# A nanobody against ChrR

The target is the transcription negative regulator ChrR from a Candidatus Rokubacteria bacterium, possibly a single domain of it.

Target sequence: MATPPVSIFVEAEKVPWVERRPGVFWKTLWEDADGRHKAVLMRYDKGAVIPRHRHVGDEQIWVLEGAVGDDAGVCTAGNYARRPPGCVHTVTSPSGALVLAVISGPTEPV

Starting nanobody (VHH): QVQLQESGGGLVQAGGSLRLSCAASGSIADAALVGWYRQAPGKEREFVATILRDGLILYADSVKGRFTISRDNAKNTVYLQMNSLKPEDTAVYYCAVDLMYDIDGDYGVSYWGQGTQVTVSS

Predicted complex (target, then binder):
Amino acid sequence: MATPPVSIFVEAEKVPWVERRPGVFWKTLWEDADGRHKAVLMRYDKGAVIPRHRHVGDEQIWVLEGAVGDDAGVCTAGNYARRPPGCVHTVTSPSGALVLAVISGPTEPV
Amino acid sequence: QVQLQESGGGLVQAGGSLRLSCAASGSIADAALVGWYRQAPGKEREFVATILRDGLILYADSVKGRFTISRDNAKNTVYLQMNSLKPEDTAVYYCAVDLMYDIDGDYGVSYWGQGTQVTVSS
């Protein structure tokens, strides 16, 4: 190759929101060629729920606004949570949230 | 593919009651979530009530104690009993079902009804 790879910059405001579940929206900021690794902004409307699921892959989140929680606790703005492979939970956001997620692999319903 | 059809909306005086129904064209017994959402003119759609497959029921704070969500799996129908209605409850009410099939991360298959208008006069 004649040219090394360079930084990739994304203007998040130009990426559209896509509703993945009722009240849960994604903006894909980046994903690799086969879609197994992603960086995603997630928006939870007030009262949004991601029903019970198992993480087959790994998910790391940073909460930018609001909060998300499950039976193990609540992650508030400015804080970090990790869903290691095998994690099973229901995610709720009574107040709504904006979250940056880095995802390596899928989830599955249980 | 599931089609959803809401019914039971209409005009009602403040303090009155309505019961909304959402009939599904196929089985919703194994849906990860069934629920009701509403949208008033010029506002974002907001959560009203949901039933999760594990039996958890959630309500928006604004409707707790006044609205009751239920389902009848034999009829593939979801209900919303709305009591003590207020003018602020005026909106188009939508039924939603989330089947939650994992295809590409948390991607699932969700369906929305066409909506039924509820108007609460003061």

Numbering runs sequentially along each chain, without an antibody scheme. All structures and binding outcomes here come from computer prediction, not measurement.

The site spans target strands and loops. Target P22 is surrounded by binder Y37, A96, D98, S110 and W112. Binder A32, L33 and M100 meet target P51, while L52 and L58 of CDR2 cover target V49. Salt bridges join binder R45 to target E19 and binder D98 to target R21. Each round mutates the working design, the best binder so far, and is compared with it.

## CDR1 and CDR3 near target R21 and P51

Round 1 mutates D to I at position 98 and D to Q at position 102. In silico, affinity declines sharply. Binder D98 lies against target R21 and P22 and pairs with the arginine's charge, while D102 only grazes target T107, E108 and P109. The variant has no reliable pose. Isoleucine cannot form the salt bridge, a plausible cost, but the two mutations cannot be separated.

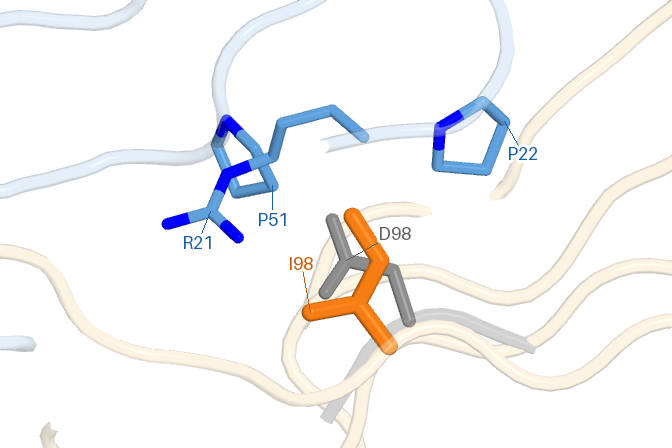
D to I at position 98 near target R21, P22 and P51, with the old side chain gray, the new one orange and target residues blue. Only one of the repeated predictions is pictured each time, with dashes for its possible hydrogen bonds; some don't hold up in repeat predictions, and the text doesn't count them.

Round 2 mutates L to I at position 33 and D to S at position 102. The predicted hold on the target is far weaker. Binder L33 rests on target P51, and isoleucine branches closer to the backbone, which may alter that fit. Serine shortens the lightly engaged D102 and removes its charge. With no dependable pose, the cause stays open, and the starting sequence remains the working design.

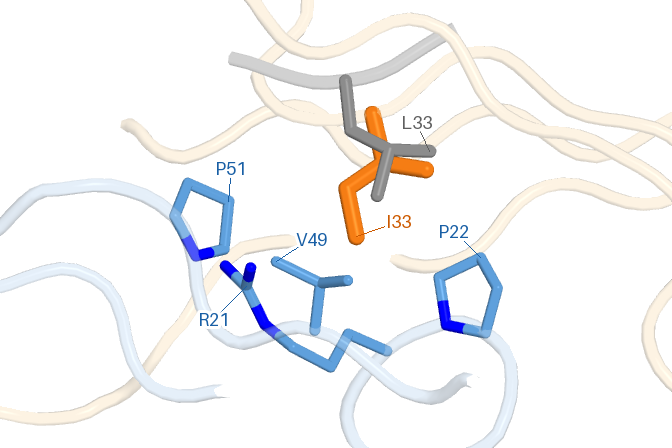
L to I at position 33, with target R21, P22, V49 and P51.

## The CDR3 loop

Round 3 mutates G to S at position 105, which yields a tighter predicted binder. The glycine only brushes target R20, P106 and T107, whereas serine settles against target W26. A small side chain probably adds useful surface and limits the loop's flexibility. The gain comes even though binder D106 now approaches the like-charged target E31. S105 enters the working design.

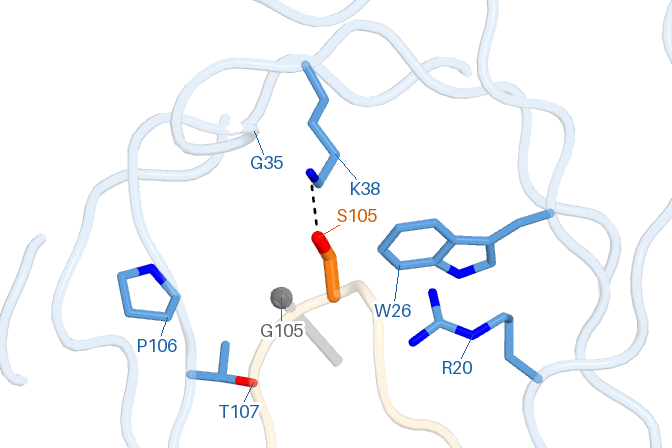
G to S at position 105, with target R20, W26, K38, P106 and T107.

Round 4 mutates S to E at position 105 and V to E at position 109. Computed affinity falls. Binder E105 gives up target W26 and only skims T107, and position 109 loses its faint touch on target R20. A long, charged side chain may suit the tryptophan surface poorly, though either glutamate could be responsible.

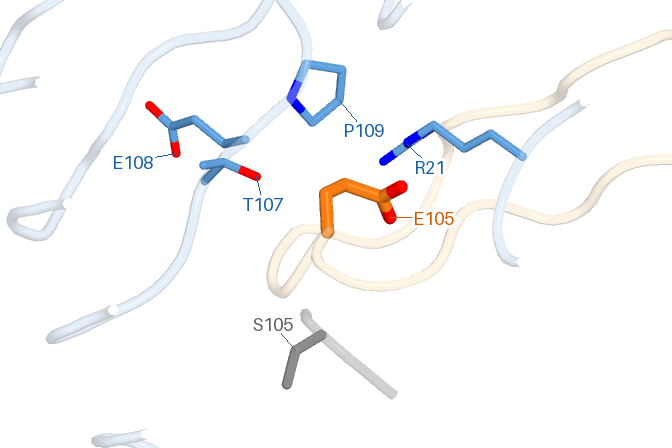
S to E at position 105, with the old binder laid onto the new pose beside target R21, T107, E108 and P109.

## Contacts around target P51 and R20 to P22

Round 5 mutates A to I at position 32 and G to Q at position 108. The modelled hold is much weaker. Binder A32 sits against target P51, and G108 is just within reach of target R20. Both replacements add bulk, so crowding is possible, but the complex is too uncertain to show where.

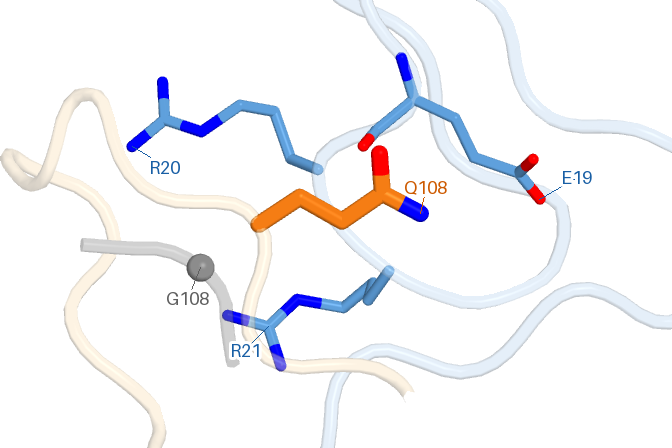
G to Q at position 108, with target E19, R20 and R21.

Round 6 mutates R to Y at position 53 and G to A at position 108, giving a far looser predicted binder. Binder R53 is by now only lightly in touch with target P109 and V110. Tyrosine lies against target P51 and R52 and hydrogen bonds to the backbones of R52 and V110, while binder A108 reaches target R21. However, binder M100 loses R21, and binder E44 nears the like-charged target D45. These shifts may outweigh the new contacts.

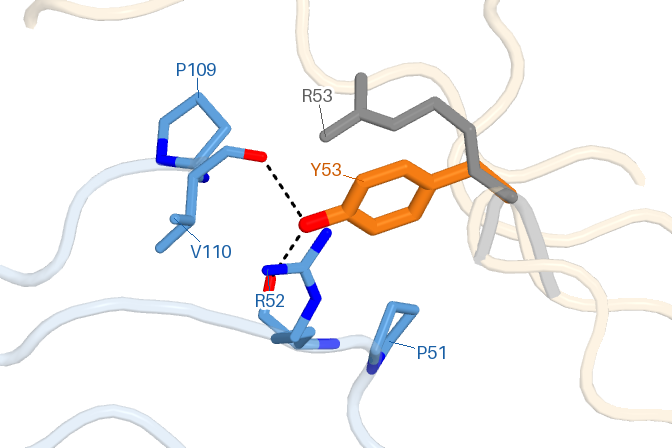
R to Y at position 53, with target P51, R52, P109 and V110.

Round 7 mutates L to I at position 33 and I to L at position 103. Predicted affinity drops steeply. Binder I33 still meets target P51. Position 103 trades target E108 and P109 for H53 while keeping T107, and binder A96 leaves target P22. Both mutations only rearrange a side chain's branching, which suggests that shape matters here, though neither is tested alone.

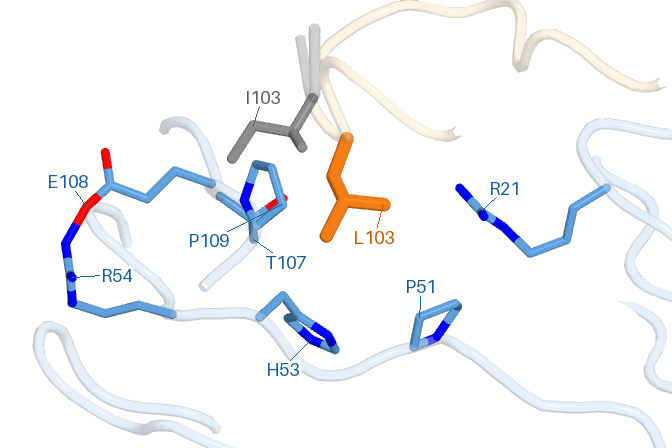
I to L at position 103, with target R21, H53, T107, E108 and P109.

Round 8 mutates M to T at position 100. The expected hold on the target is far weaker. In this working design, the long, flexible methionine spans target R21, P51, H53 and P109. Threonine is probably too short to replace that packing in the present loop arrangement, and no trustworthy pose emerges.

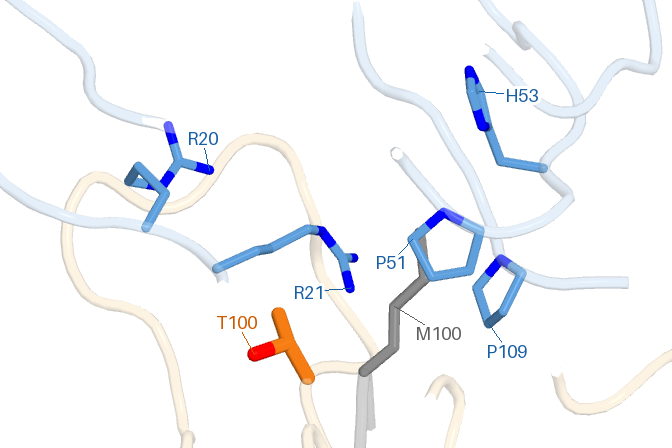
M to T at position 100, with target R20, R21, P51, H53 and P109.

Round 9 mutates R to N at position 53 and S to D at position 110. This makes a much looser binder in the prediction, with no settled pose. Binder S110 rests on target P22, where a charge may be hard to bury, and asparagine lacks the reach of R53 toward target P109 and V110. Either could contribute. The working design still carries only S105.

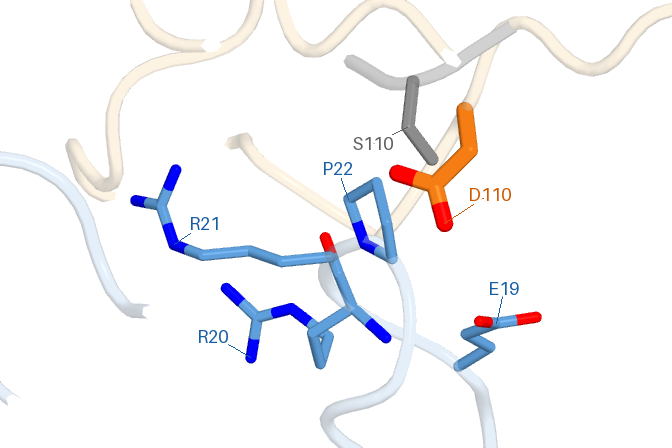
S to D at position 110, with target E19, R20, R21 and P22.

## The CDR3 tip and CDR2

Round 10 mutates D to N at position 104. In silico, affinity improves. The aspartate merely grazes target T107. Asparagine contacts target W26 and I103, donates or accepts a hydrogen bond with the backbone of target G105, and bonds through its own backbone to target K38. Elsewhere, binder L52 gains target P51, binder I103 gains target R21, and binder D102 bonds to the backbone of target T107. A neutral amide can donate hydrogen bonds that aspartate cannot, which probably helps seat the loop. N104 is carried forward.

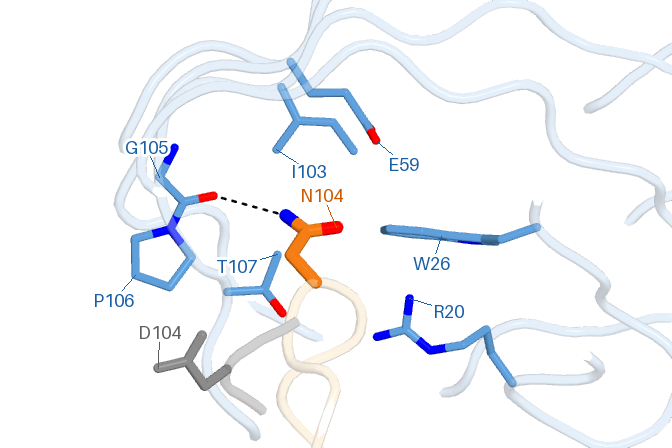
D to N at position 104, with the old binder laid onto the new pose beside target W26, E59, I103, G105 and T107.

Round 11 mutates L to Y at position 58. The computed hold is far weaker. Leucine makes a nonpolar contact with target V49. The larger, more rigid tyrosine may not fit there, although the lack of a credible pose leaves this an inference.

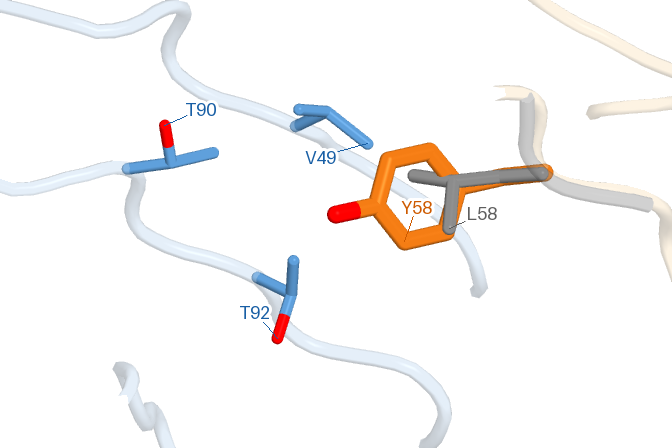
L to Y at position 58, with target V49, T90 and T92.

## CDR3 along target R20 and R21

Round 12 mutates V to K at position 109, yielding a looser predicted binder. Neither residue keeps a lasting contact with the target, so the contacts do not explain the loss. An effect on the loop's own shape is possible.

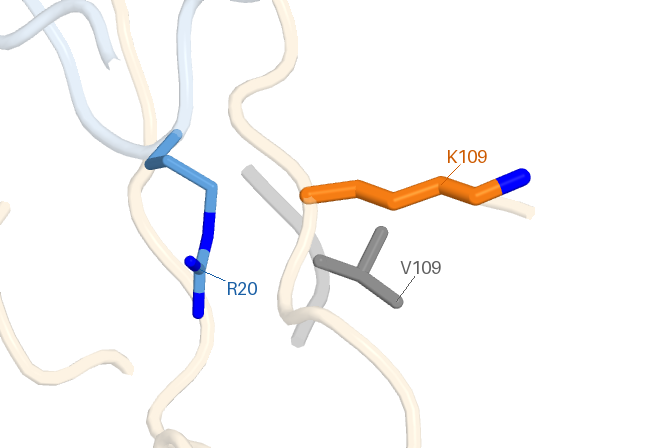
V to K at position 109, with target R20.

Round 13 mutates G to V at position 108. Modelled affinity is on par with the working design. Glycine has no persistent target contact here, while valine leans on target R20, and the backbone of binder D106 gains a hydrogen bond to that arginine. These additions bring no clear benefit, and the mutation is not kept.

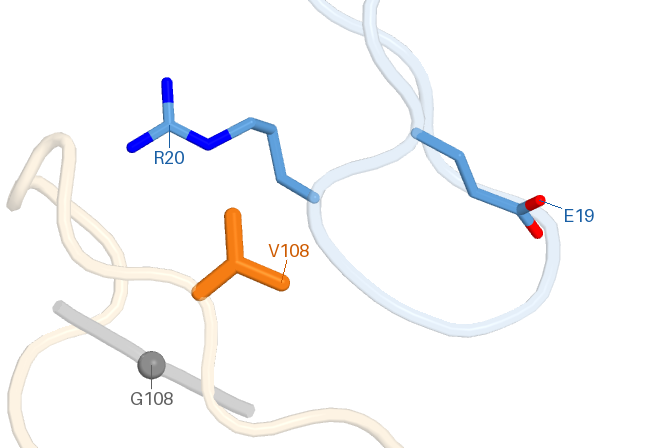
G to V at position 108, with target E19 and R20.

Round 14 mutates M to T at position 100 together with G to V at position 108. The predicted hold is stronger. Binder M100 now only brushes target R21, and threonine similarly skims R20 and R21, while V108 again rests on R20. Binder Y101 gains target E108, and binder N104 gains contact with target T107 and a hydrogen bond to target E59. Binder R53 loses its bond to the backbone of target V110.

Since V108 alone makes little difference, T100 helps in its company. The contrast with round 8 probably reflects a rearranged loop: since N104 arrived, methionine has had little packing left to lose. Both mutations join the working design.

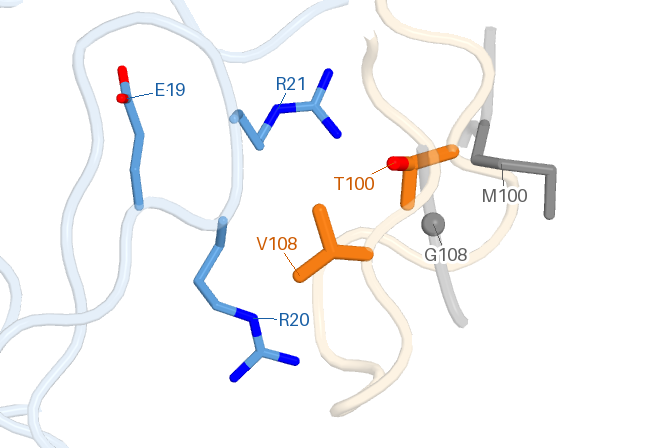
M to T at position 100 and G to V at position 108, with target E19, R20 and R21.

## CDR3 at target G105 to P109, and CDR1

Round 15 mutates N to Y at position 104, which gives a looser binder in the model. Asparagine hydrogen bonds to target E59, bonds through its backbone to target K38, and contacts target I103 and T107. Tyrosine retains none of this and only grazes target G105. The ring is probably too large for a spot that suits a compact amide.

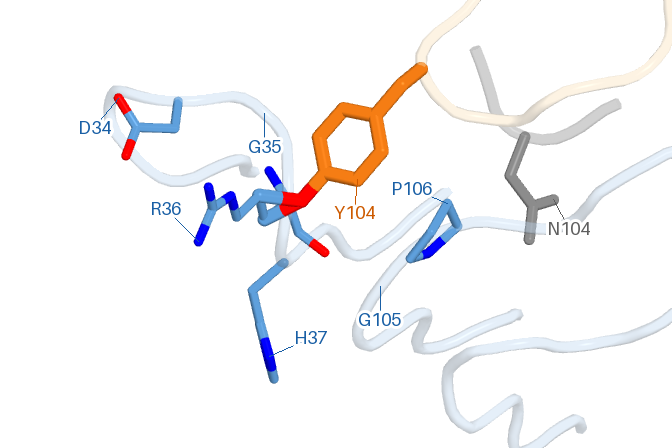
N to Y at position 104, with the old binder laid onto the new pose beside target G35, R36, H37, G105 and P106.

Round 16 mutates D to W at position 102. Computed affinity falls a long way. Aspartate touches target P106 and hydrogen bonds to both the backbone and side chain of T107. Tryptophan spreads over target R21, T107, E108 and P109 without those bonds. Binder Y101 also loses target E108 and P109, and binder I103 loses target I50. The bulky ring appears to displace its neighbours as well as remove a polar anchor.

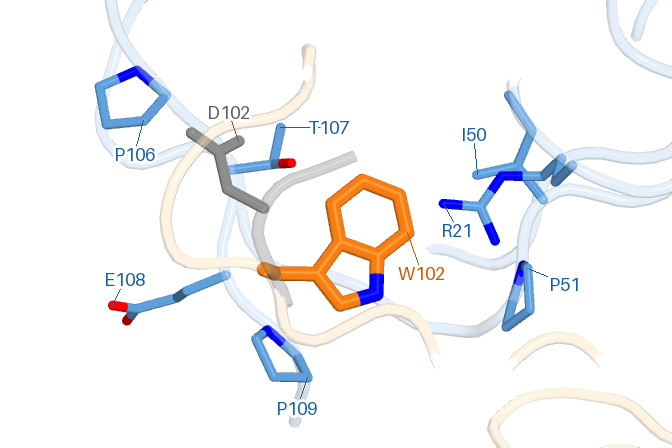
D to W at position 102, with target R21, I50, P106, T107, E108 and P109.

Round 17 mutates L to W at position 33 and Y to R at position 101. The predicted hold is far weaker, and the binder has no well-defined placement. Tryptophan may crowd target P51, where leucine sits. Arginine could in principle pair with target E108, but it removes the ring that covers E108 and P109. Their separate effects are unknown.

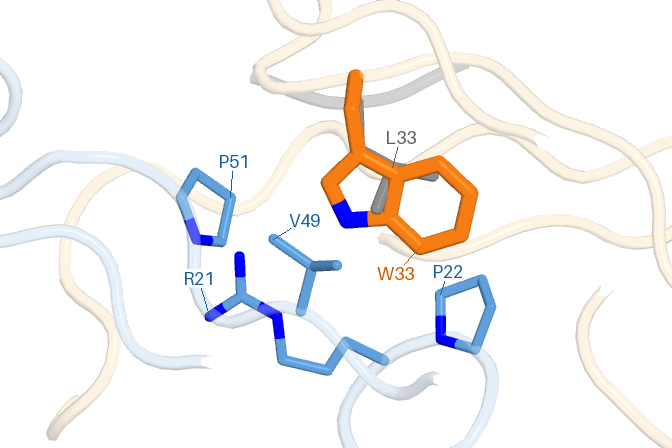
L to W at position 33, with target R21, P22, V49 and P51.

## What the target favors

The best design comes from round 14 and carries T100, N104, S105 and V108. It has a confidently modelled interface and is predicted to bind far better than the start.

Final sequence: QVQLQESGGGLVQAGGSLRLSCAASGSIADAALVGWYRQAPGKEREFVATILRDGLILYADSVKGRFTISRDNAKNTVYLQMNSLKPEDTAVYYCAVDLTYDINSDYVVSYWGQGTQVTVSS

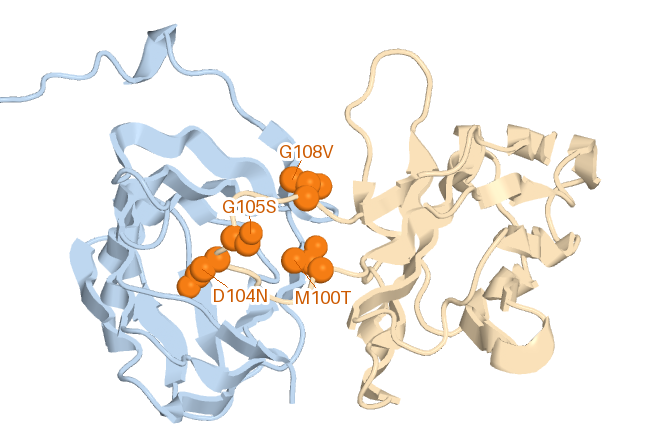
The whole final complex, with the target pale blue, the binder pale orange and side chains that differ from the start as orange spheres.

The predictions favor keeping a close-fitting, largely nonpolar base. Binder A32 and L33 meet target P51, L52 and L58 cover target V49, and Y37, A96, D98 and W112 surround target P22. Binder R45 supplies a salt bridge to target E19.

In CDR3, they favor compact polar residues: D102 to hydrogen bond with target T107, and neutral N104 to bond with target E59. Binder D106 forms salt bridges with target R20 and K38. Around them, aromatic Y101 covers target E108 and P109, and hydrophobic I103 lies among target R21, I50, H53 and T107. Serine is preferred to glycine at position 105, although its contact with target W26 does not persist. T100 is favored only in the setting that includes N104 and V108.

The predictions argue against large aromatic residues at binder positions 58, 102 and 104, and against lysine at 109. Variants altering positions 32, 33, 53, 98, 101, 103 or 110 also fare poorly, but only paired mutations support that caution. Overall, the modelled interface favors small, well-placed side chains in CDR3 over added bulk.